Changing a nanobody against a carboxymuconolactone decarboxylase-like protein

Our target is a carboxymuconolactone decarboxylase-like domain-containing protein from Euryarchaeota: MAEKTVPGKTTREQFEERLAQIVEKGADLTAEEWMQSIEQEYGRVPLIFKRMGERPEVLISHLLYKGTVAQTSPLDPKYVELISLAVGAALKCPHCTGYHMQAALRMGASREEVLEVILLSGMISNSSVLANAYRIVDEKLERCIPCETERMAEPKGVPKKGVAARREVAKKEQRP

The starting nanobody is: EVQLVESGGGLVQAGGSLRLSCVASGITISNDLMAWYRQPPGNERDWVATIFGEYINYADSVKGRFTVSRDNAKNTLYLQMNSLEPEDTATYYCWDMFRLIWGQGTLVTVSS

Here is the predicted structure of the unmutated complex.
């Protein structure tokens, strides 16, 4: 419950406070300290952060974005991590999947919830594959030159119950 | 001068209780995603508990024995530890996950 009625600073004010402290400390020292904090959490600095840290402003921007999304989210932390897990699985990122699985468990997700989210990620990925493939196949089957004479036998513009939306709706469904 | 400072550690007999404090200065930790970690001697840091707003979750090994709370007026995070066991011996750290700041730690030793 991240409400403004809580005594103390708002989430916006806390964010602005953090920005001011980064500016005061400077990018080099901030990035160095943040990488040390990450090392203490993970046991080592992940390669991605090590490479980003070669440009301190890049690492700081990345970690600020991640932290701000989590800090200001209206979602329960458990769901933030479970959704991130689903995205990592769908994108086939083993690191993202492993990290967010552990984070979800720490936020109170059950083993069953973790496994369910993986199934949901697969379900949507499968639907995407089938929808795209069927759209292409359906278009090809109906637009062959011999098949066009069959299609011209049906009057255009006459409403058809349950059938007429196929082609025009399918184009709408191809949104990327 | 931004820092988290833990206190309240010490030597305690098994079955006893301690209350740890984490006082923040130079920042306001209200509504921050915060956690308690502990590092047993010779081991890596282990997650103990997380607090974010009213959401609180605990590691299975401490659930029912440890309680996290926050006093926003004092800018302080607490860890109440009851029914302590020798396995709870560790240096306890306060962790602000949003700001990526660790405290310096406070040692808790539980004697059998």
């Amino acid at each position: 419950m991240a409400e403004k009625t809580v005594p103390g600073k708002t989430t916006r004010e806390q964010f602005e406070e953090r920005l001011a402290q980064i500016v005061e400390k400077g990018a080099d020292l901030t990035a160095e300290e943040w990488m040390q904090s990450i090392e203490q959490e993970y046991g080592r600095v992940p390669l991605i952060f090590k490479r980003m840290g070669e440009r301190p402003e890049v690492l700081i921007s990345h970690l600020l974005y991640k932290g701000t999304v989590a800090q200001t989210s209206p979602l329960d932390p458990k769901y933030v991590e479970l959704i991130s897990l689903a995205v990592g699985a769908a994108l086939k990122c083993p690191h993202c999947t492993g990290y967010h699985m552990q984070a979800a468990l720490r936020m109170g997700a059950s083993r069953e919830e973790v496994l369910e989210v993986i199934l949901l990620s697969g379900m949507i990925s499968n639907s995407s594959v089938l929808a795209n493939a069927y759209r292409i196949v359906d278009e090809k089957l109906e637009r062959c030159i011999p098949c066009e004479t069959e299609r011209m036998a049906e009057p255009k513009g006459v409403p058809k119950k349950g059938v007429a939306a196929r082609r025009e709706v399918a184009k709408k469904e191809q949104r990327p | 001068e931004v820092q988290l400072v833990e206190s309240g550690g010490g030597l305690v007999q098994a079955g006893g209780s301690l209350r740890l404090s984490c006082v923040a200065s130079g920042i306001t930790i209200s509504n921050d995603l915060m956690a308690w970690y502990r590092q047993p001697p010779g081991n890596e840091r282990d997650w103990v508990a997380t607090i974010f707003g009213e959401y609180i979750n605990y590691a299975d090994s401490v659930k029912g024995r440890f309680t996290v709370s926050r006093d926003n007026a004092k800018n302080t995070l607490y860890l109440q530890m009851n029914s302590l066991e020798p396995e709870d011996t560790a240096t306890y750290y306060c962790w602000d996950m949003f700001r990526l700041i660790w405290g310096q730690g406070t040692l808790v030793t539980v004697s059998s």

Positions are counted straight along each chain, not by an antibody numbering scheme. Every structure and binding effect here is a prediction, not a measurement.

The site is mostly helical. The nanobody's CDR1 lies against target K9, Q14 and Q71, while CDR2 covers target P77 and M107. CDR3 reaches from target E17 and R18 across to W34 and L63, and framework residues meet target S37, Q40 and R106. Each mutant is built on the best design so far, which we call the baseline, and is compared with it.

1. We begin with G53->R in CDR2, where the glycine has no lasting contact with the target. The mutant is predicted to bind more tightly and becomes the baseline. The arginine hydrogen bonds to the backbone of target Q71 and S73, and binder S30 and N31 gain bonds to the backbone of target K9. A long hydrogen bond donor probably reaches carbonyls that glycine leaves unused.

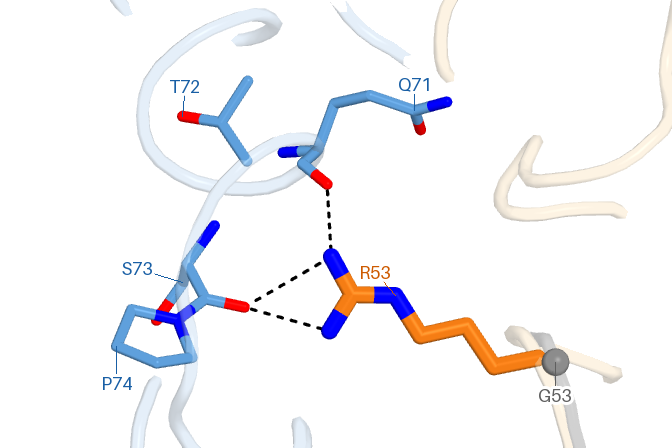
G53->R beside target Q71, T72, S73 and P74, with the old side chain gray, the new one orange and target residues blue. Each close-up shows one of several predicted models, with close polar atoms joined by dashes; the discussion ignores those that don't recur across predictions.

2. Next is T50->E, also in CDR2, where the threonine rests against target M107. The result is a large predicted loss, and the baseline stays. The mutant cannot be placed reliably on the target, so we have no new contacts to read. Burying a charge against a greasy methionine is a plausible cause.

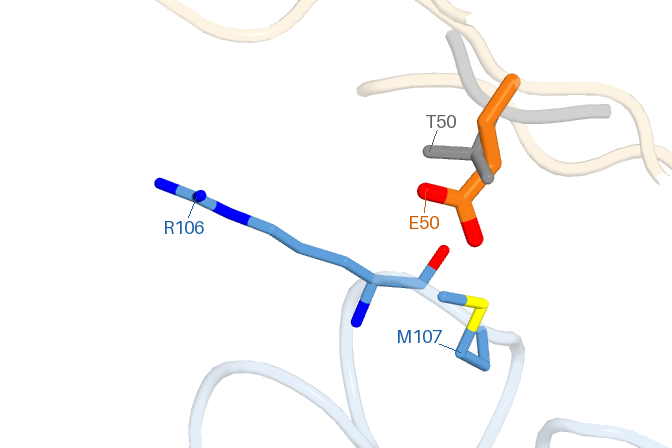
T50->E overlaid on the baseline pose, with target R106 and M107.

3. Now take S30->G + D32->N + Y55->R. In CDR1, S30 bonds to the backbone of target K9, and D32 to target Q14 and Q71. In CDR2, Y55 lies on target D76 and P77. This mutant is predicted to bind more weakly and is set aside. G30 only grazes Q14, N32 touches Q71 without the hydrogen bonds, and R55 forms a salt bridge with D76 but leaves P77. The new charge pair apparently does not cover the losses, though we cannot single out one change.

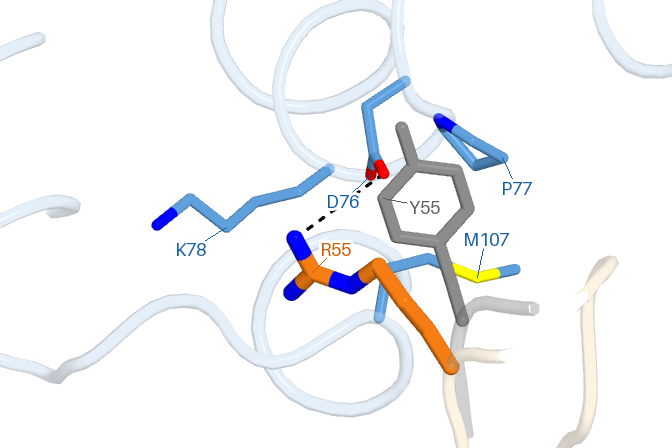
Y55->R with target D76, P77, K78 and M107.

4. T50->I returns to the threonine that touches target M107. Predicted binding is essentially unchanged, so we keep threonine. Isoleucine also sits on M107, while binder Y37 loses its bond to target R106 and binder N57 its packing on M107. Taken with the glutamate, this suggests that position 50 tolerates an uncharged, branched side chain but earns little from being more hydrophobic.

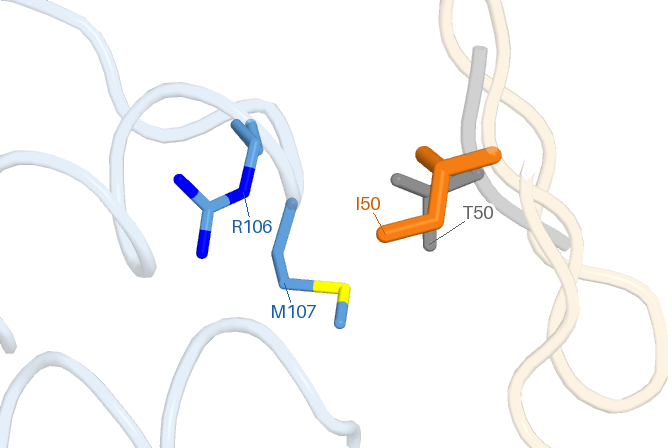
T50->I with target R106 and M107.

5. Y55->D replaces the ring that covers target D76 and P77. We get a predicted loss, and the tyrosine stays. The aspartate puts a negative charge beside D76 and no longer covers P77. Repulsion and lost packing probably both contribute.

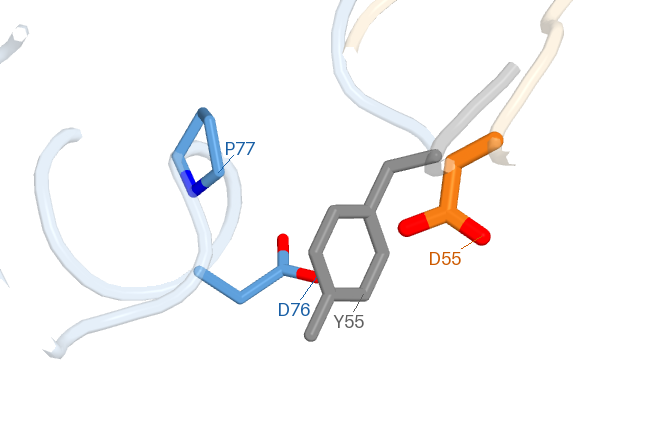
Y55->D with target D76 and P77.

6. With Y55->L, the same contact with target D76 and P77 passes to an aliphatic side chain. The mutant is predicted to bind more weakly and is dropped. Leucine touches D76 but misses P77, and, as with aspartate, binder N31 loses its backbone bond to target Q71. Since leucine is uncharged, repulsion cannot be the whole story here. Aromatic rings stack well on proline, and that is likely what is missing.

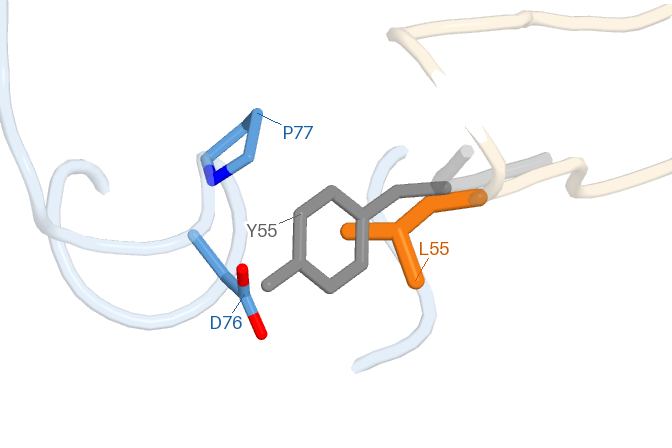
Y55->L with target D76 and P77.

7. D32->L changes the CDR1 aspartate that hydrogen bonds to target Q14 and Q71. The outcome is a predicted loss, so the baseline holds. Leucine lies against both glutamines but cannot bond to their amides, and neighboring binder N31 loses contact with target K9 and T11, along with its bond to Q14. This patch seems to want hydrogen bonding partners.

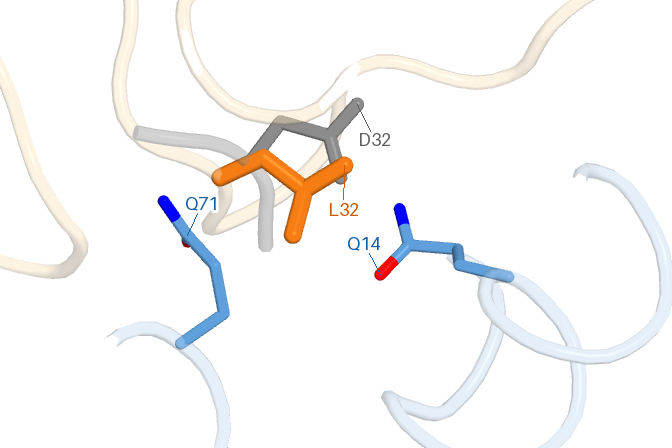
D32->L with target Q14 and Q71.

8. Consider F52->K + Y55->H + F98->Y. In CDR2, F52 rests on target Q71 and P77, and Y55 on D76 and P77. In CDR3, F98 lies against target R18, G67 and Q71. Together they leave predicted binding about level, and none is carried forward. K52 keeps the packing and adds bonds to the backbone of target A70 and Q71. H55 still covers P77 and bonds to D76, while Y98 repeats the phenylalanine's contacts. Losses at binder N31 may offset the new bonds, but the individual effects are hidden.

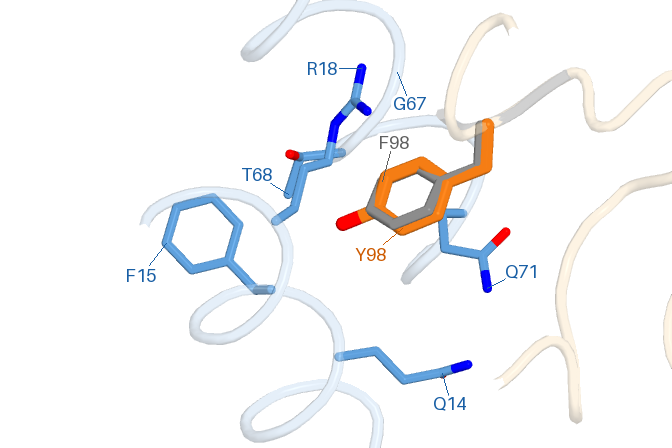
F98->Y with target Q14, F15, R18, G67, T68 and Q71.

9. M97->S shortens a CDR3 methionine that just brushes target E41. This brings a predicted gain, and the mutant is our new baseline. The serine has no persistent target contact, and binder R45 loses a bond to target Q40, so the contacts do not explain the gain. Perhaps the smaller residue lets the loop settle more easily.

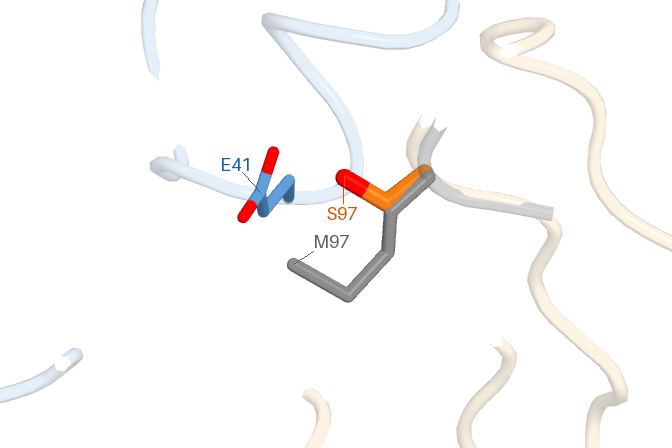
M97->S with target E41.

10. D32->R reverses the charge of the residue bonded to target Q14 and Q71. The mutant is predicted to bind much more weakly and is not kept. No dependable pose emerges. Arginine can bond to glutamine, so the trouble may lie in fitting its length and charge among the present neighbors, which include binder R99.

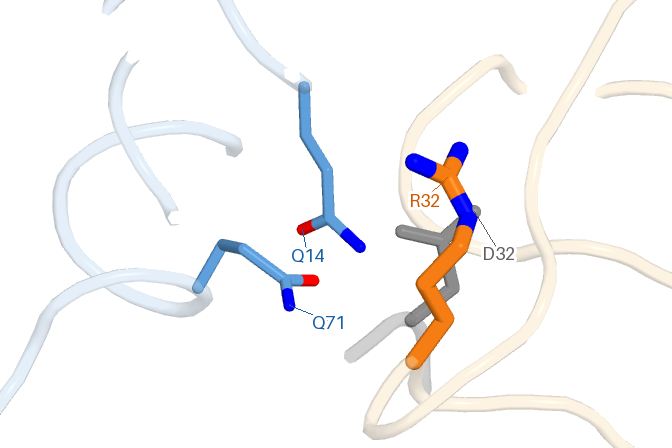
D32->R with target Q14 and Q71.

11. N31->H + R53->Y + F98->G touches every CDR. In the baseline, N31 contacts target K9, T11, Q14 and Q71, R53 bonds to the backbone of target S73 and L75, and F98 rests on target A70 and Q71. A large predicted loss follows, and the baseline remains. The binding position is too uncertain to give contacts. Disturbing several anchors at once may be the cause, but we cannot apportion the blame.

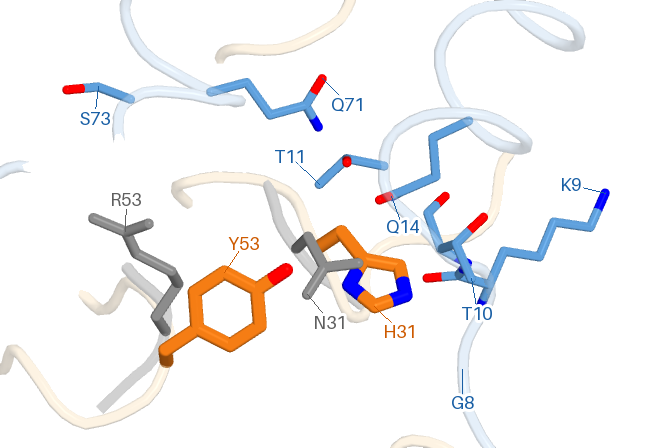
N31->H + R53->Y overlaid on the baseline pose, with target K9, T11, Q14, Q71 and S73.

12. F52->W enlarges the CDR2 ring that lies on target Q71 and P77. It is predicted to bind more weakly, and we keep phenylalanine. Tryptophan holds on to P77 but trades Q71 for A70, and binder N57 comes away from target M107. The wider ring probably displaces its neighbors, whereas the flexible lysine tried earlier kept both of the phenylalanine's partners.

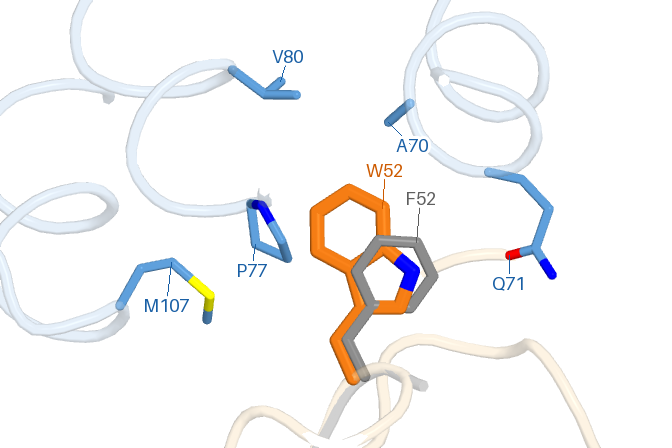
F52->W with target A70, Q71, P77, V80 and M107.

13. Here we have D32->R + F98->W + R99->N. D32 bonds to target Q14 and Q71, and F98 rests on target A70 and Q71. R99, in CDR3, pairs with target E17 but also sits near the positive R18. The combination is predicted to bind more tightly and becomes the baseline. W98 nestles among target Q14, F15, R18, T68, Q71 and T72. R32 bonds to Q14 and Q71, and N99 only skims target R18 and W34. Remember that D32->R alone gives a large predicted loss, so its effect depends on its company. The tryptophan may steady the pose, and removing R99 may relieve crowded positive charges, but neither change is tested alone.

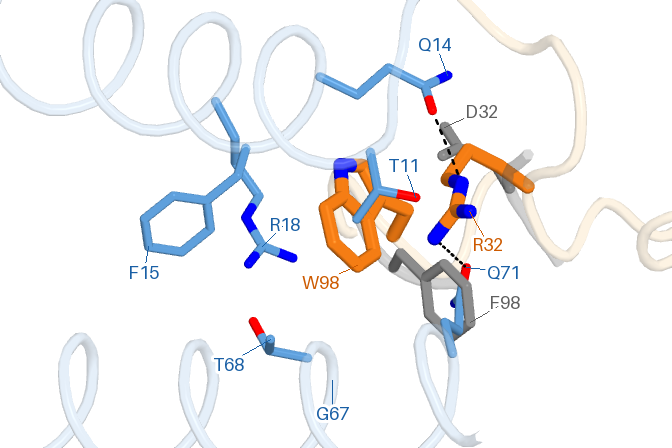
F98->W + D32->R with target T11, Q14, F15, R18, G67, T68 and Q71.

14. N57->D alters a CDR2 asparagine that lies against target R106 and M107 and bonds to their backbone. We see a large predicted loss and retain asparagine. The mutant has no trustworthy pose. An acid near an arginine might look attractive, but backbone carbonyls need a donor, and aspartate probably removes that donor while facing them with a negative charge.

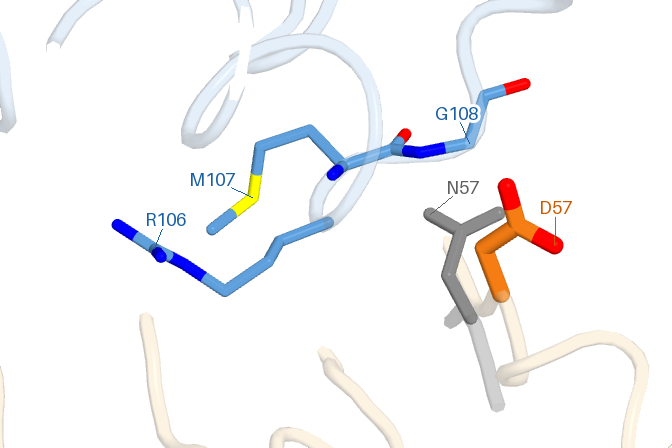
N57->D with target R106, M107 and G108.

15. N99->G removes a CDR3 side chain that makes only glancing contact with target R18 and W34. The mutant is predicted to bind far more weakly, and the baseline stands. Glycine has the same faint contacts, but binder R32 loses its bonds to target Q14 and Q71, and binder L33 its packing on Q71. The effect seems indirect: a more flexible CDR3 may support CDR1 less well.

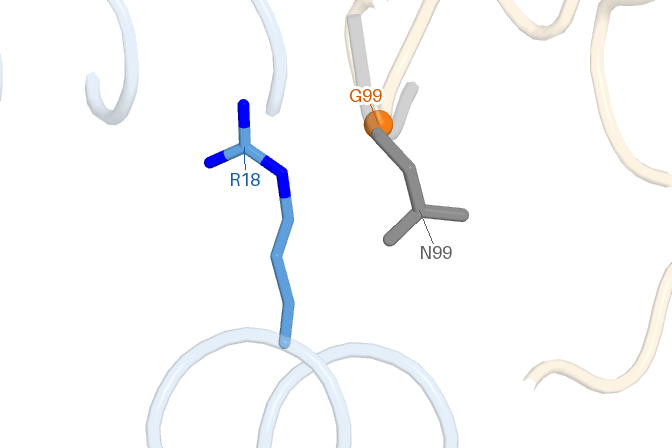
N99->G with target R18.

The best design overall is mutant 13, which carries D32->R + G53->R + M97->S + F98->W + R99->N. It is predicted to bind far more tightly than the start, and its modelled interface is a confident one.

Its sequence is: EVQLVESGGGLVQAGGSLRLSCVASGITISNRLMAWYRQPPGNERDWVATIFREYINYADSVKGRFTVSRDNAKNTLYLQMNSLEPEDTATYYCWDSWNLIWGQGTLVTVSS

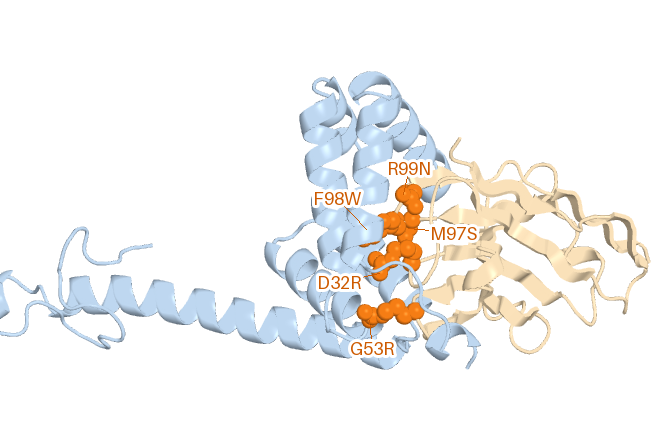
The whole final complex, with the target pale blue, the binder pale orange and side chains that differ from the start as orange spheres.

So what does this target want? The predictions favor a binder gathered around target Q14 and Q71, with a large aromatic at binder position 98 and a hydrogen bonding side chain at 32. Arginine serves at 32 only in the company of W98 and N99. In CDR2, they favor phenylalanine at 52 and a ring at 55 over target P77, arginine at 53 for the backbone near target S73, and asparagine at 57 for the backbone of target R106 and M107. Position 50 suits an uncharged residue, and 97 suits serine better than methionine. Binder W95, L100 and W102 hold the other flank, around target W34, S37 and E41, though they are never varied here.

The predictions argue against acids at binder positions 50, 55 and 57, leucine at 32 or 55, tryptophan at 52, and glycine at 99, where even a residue that hardly meets the target appears to matter.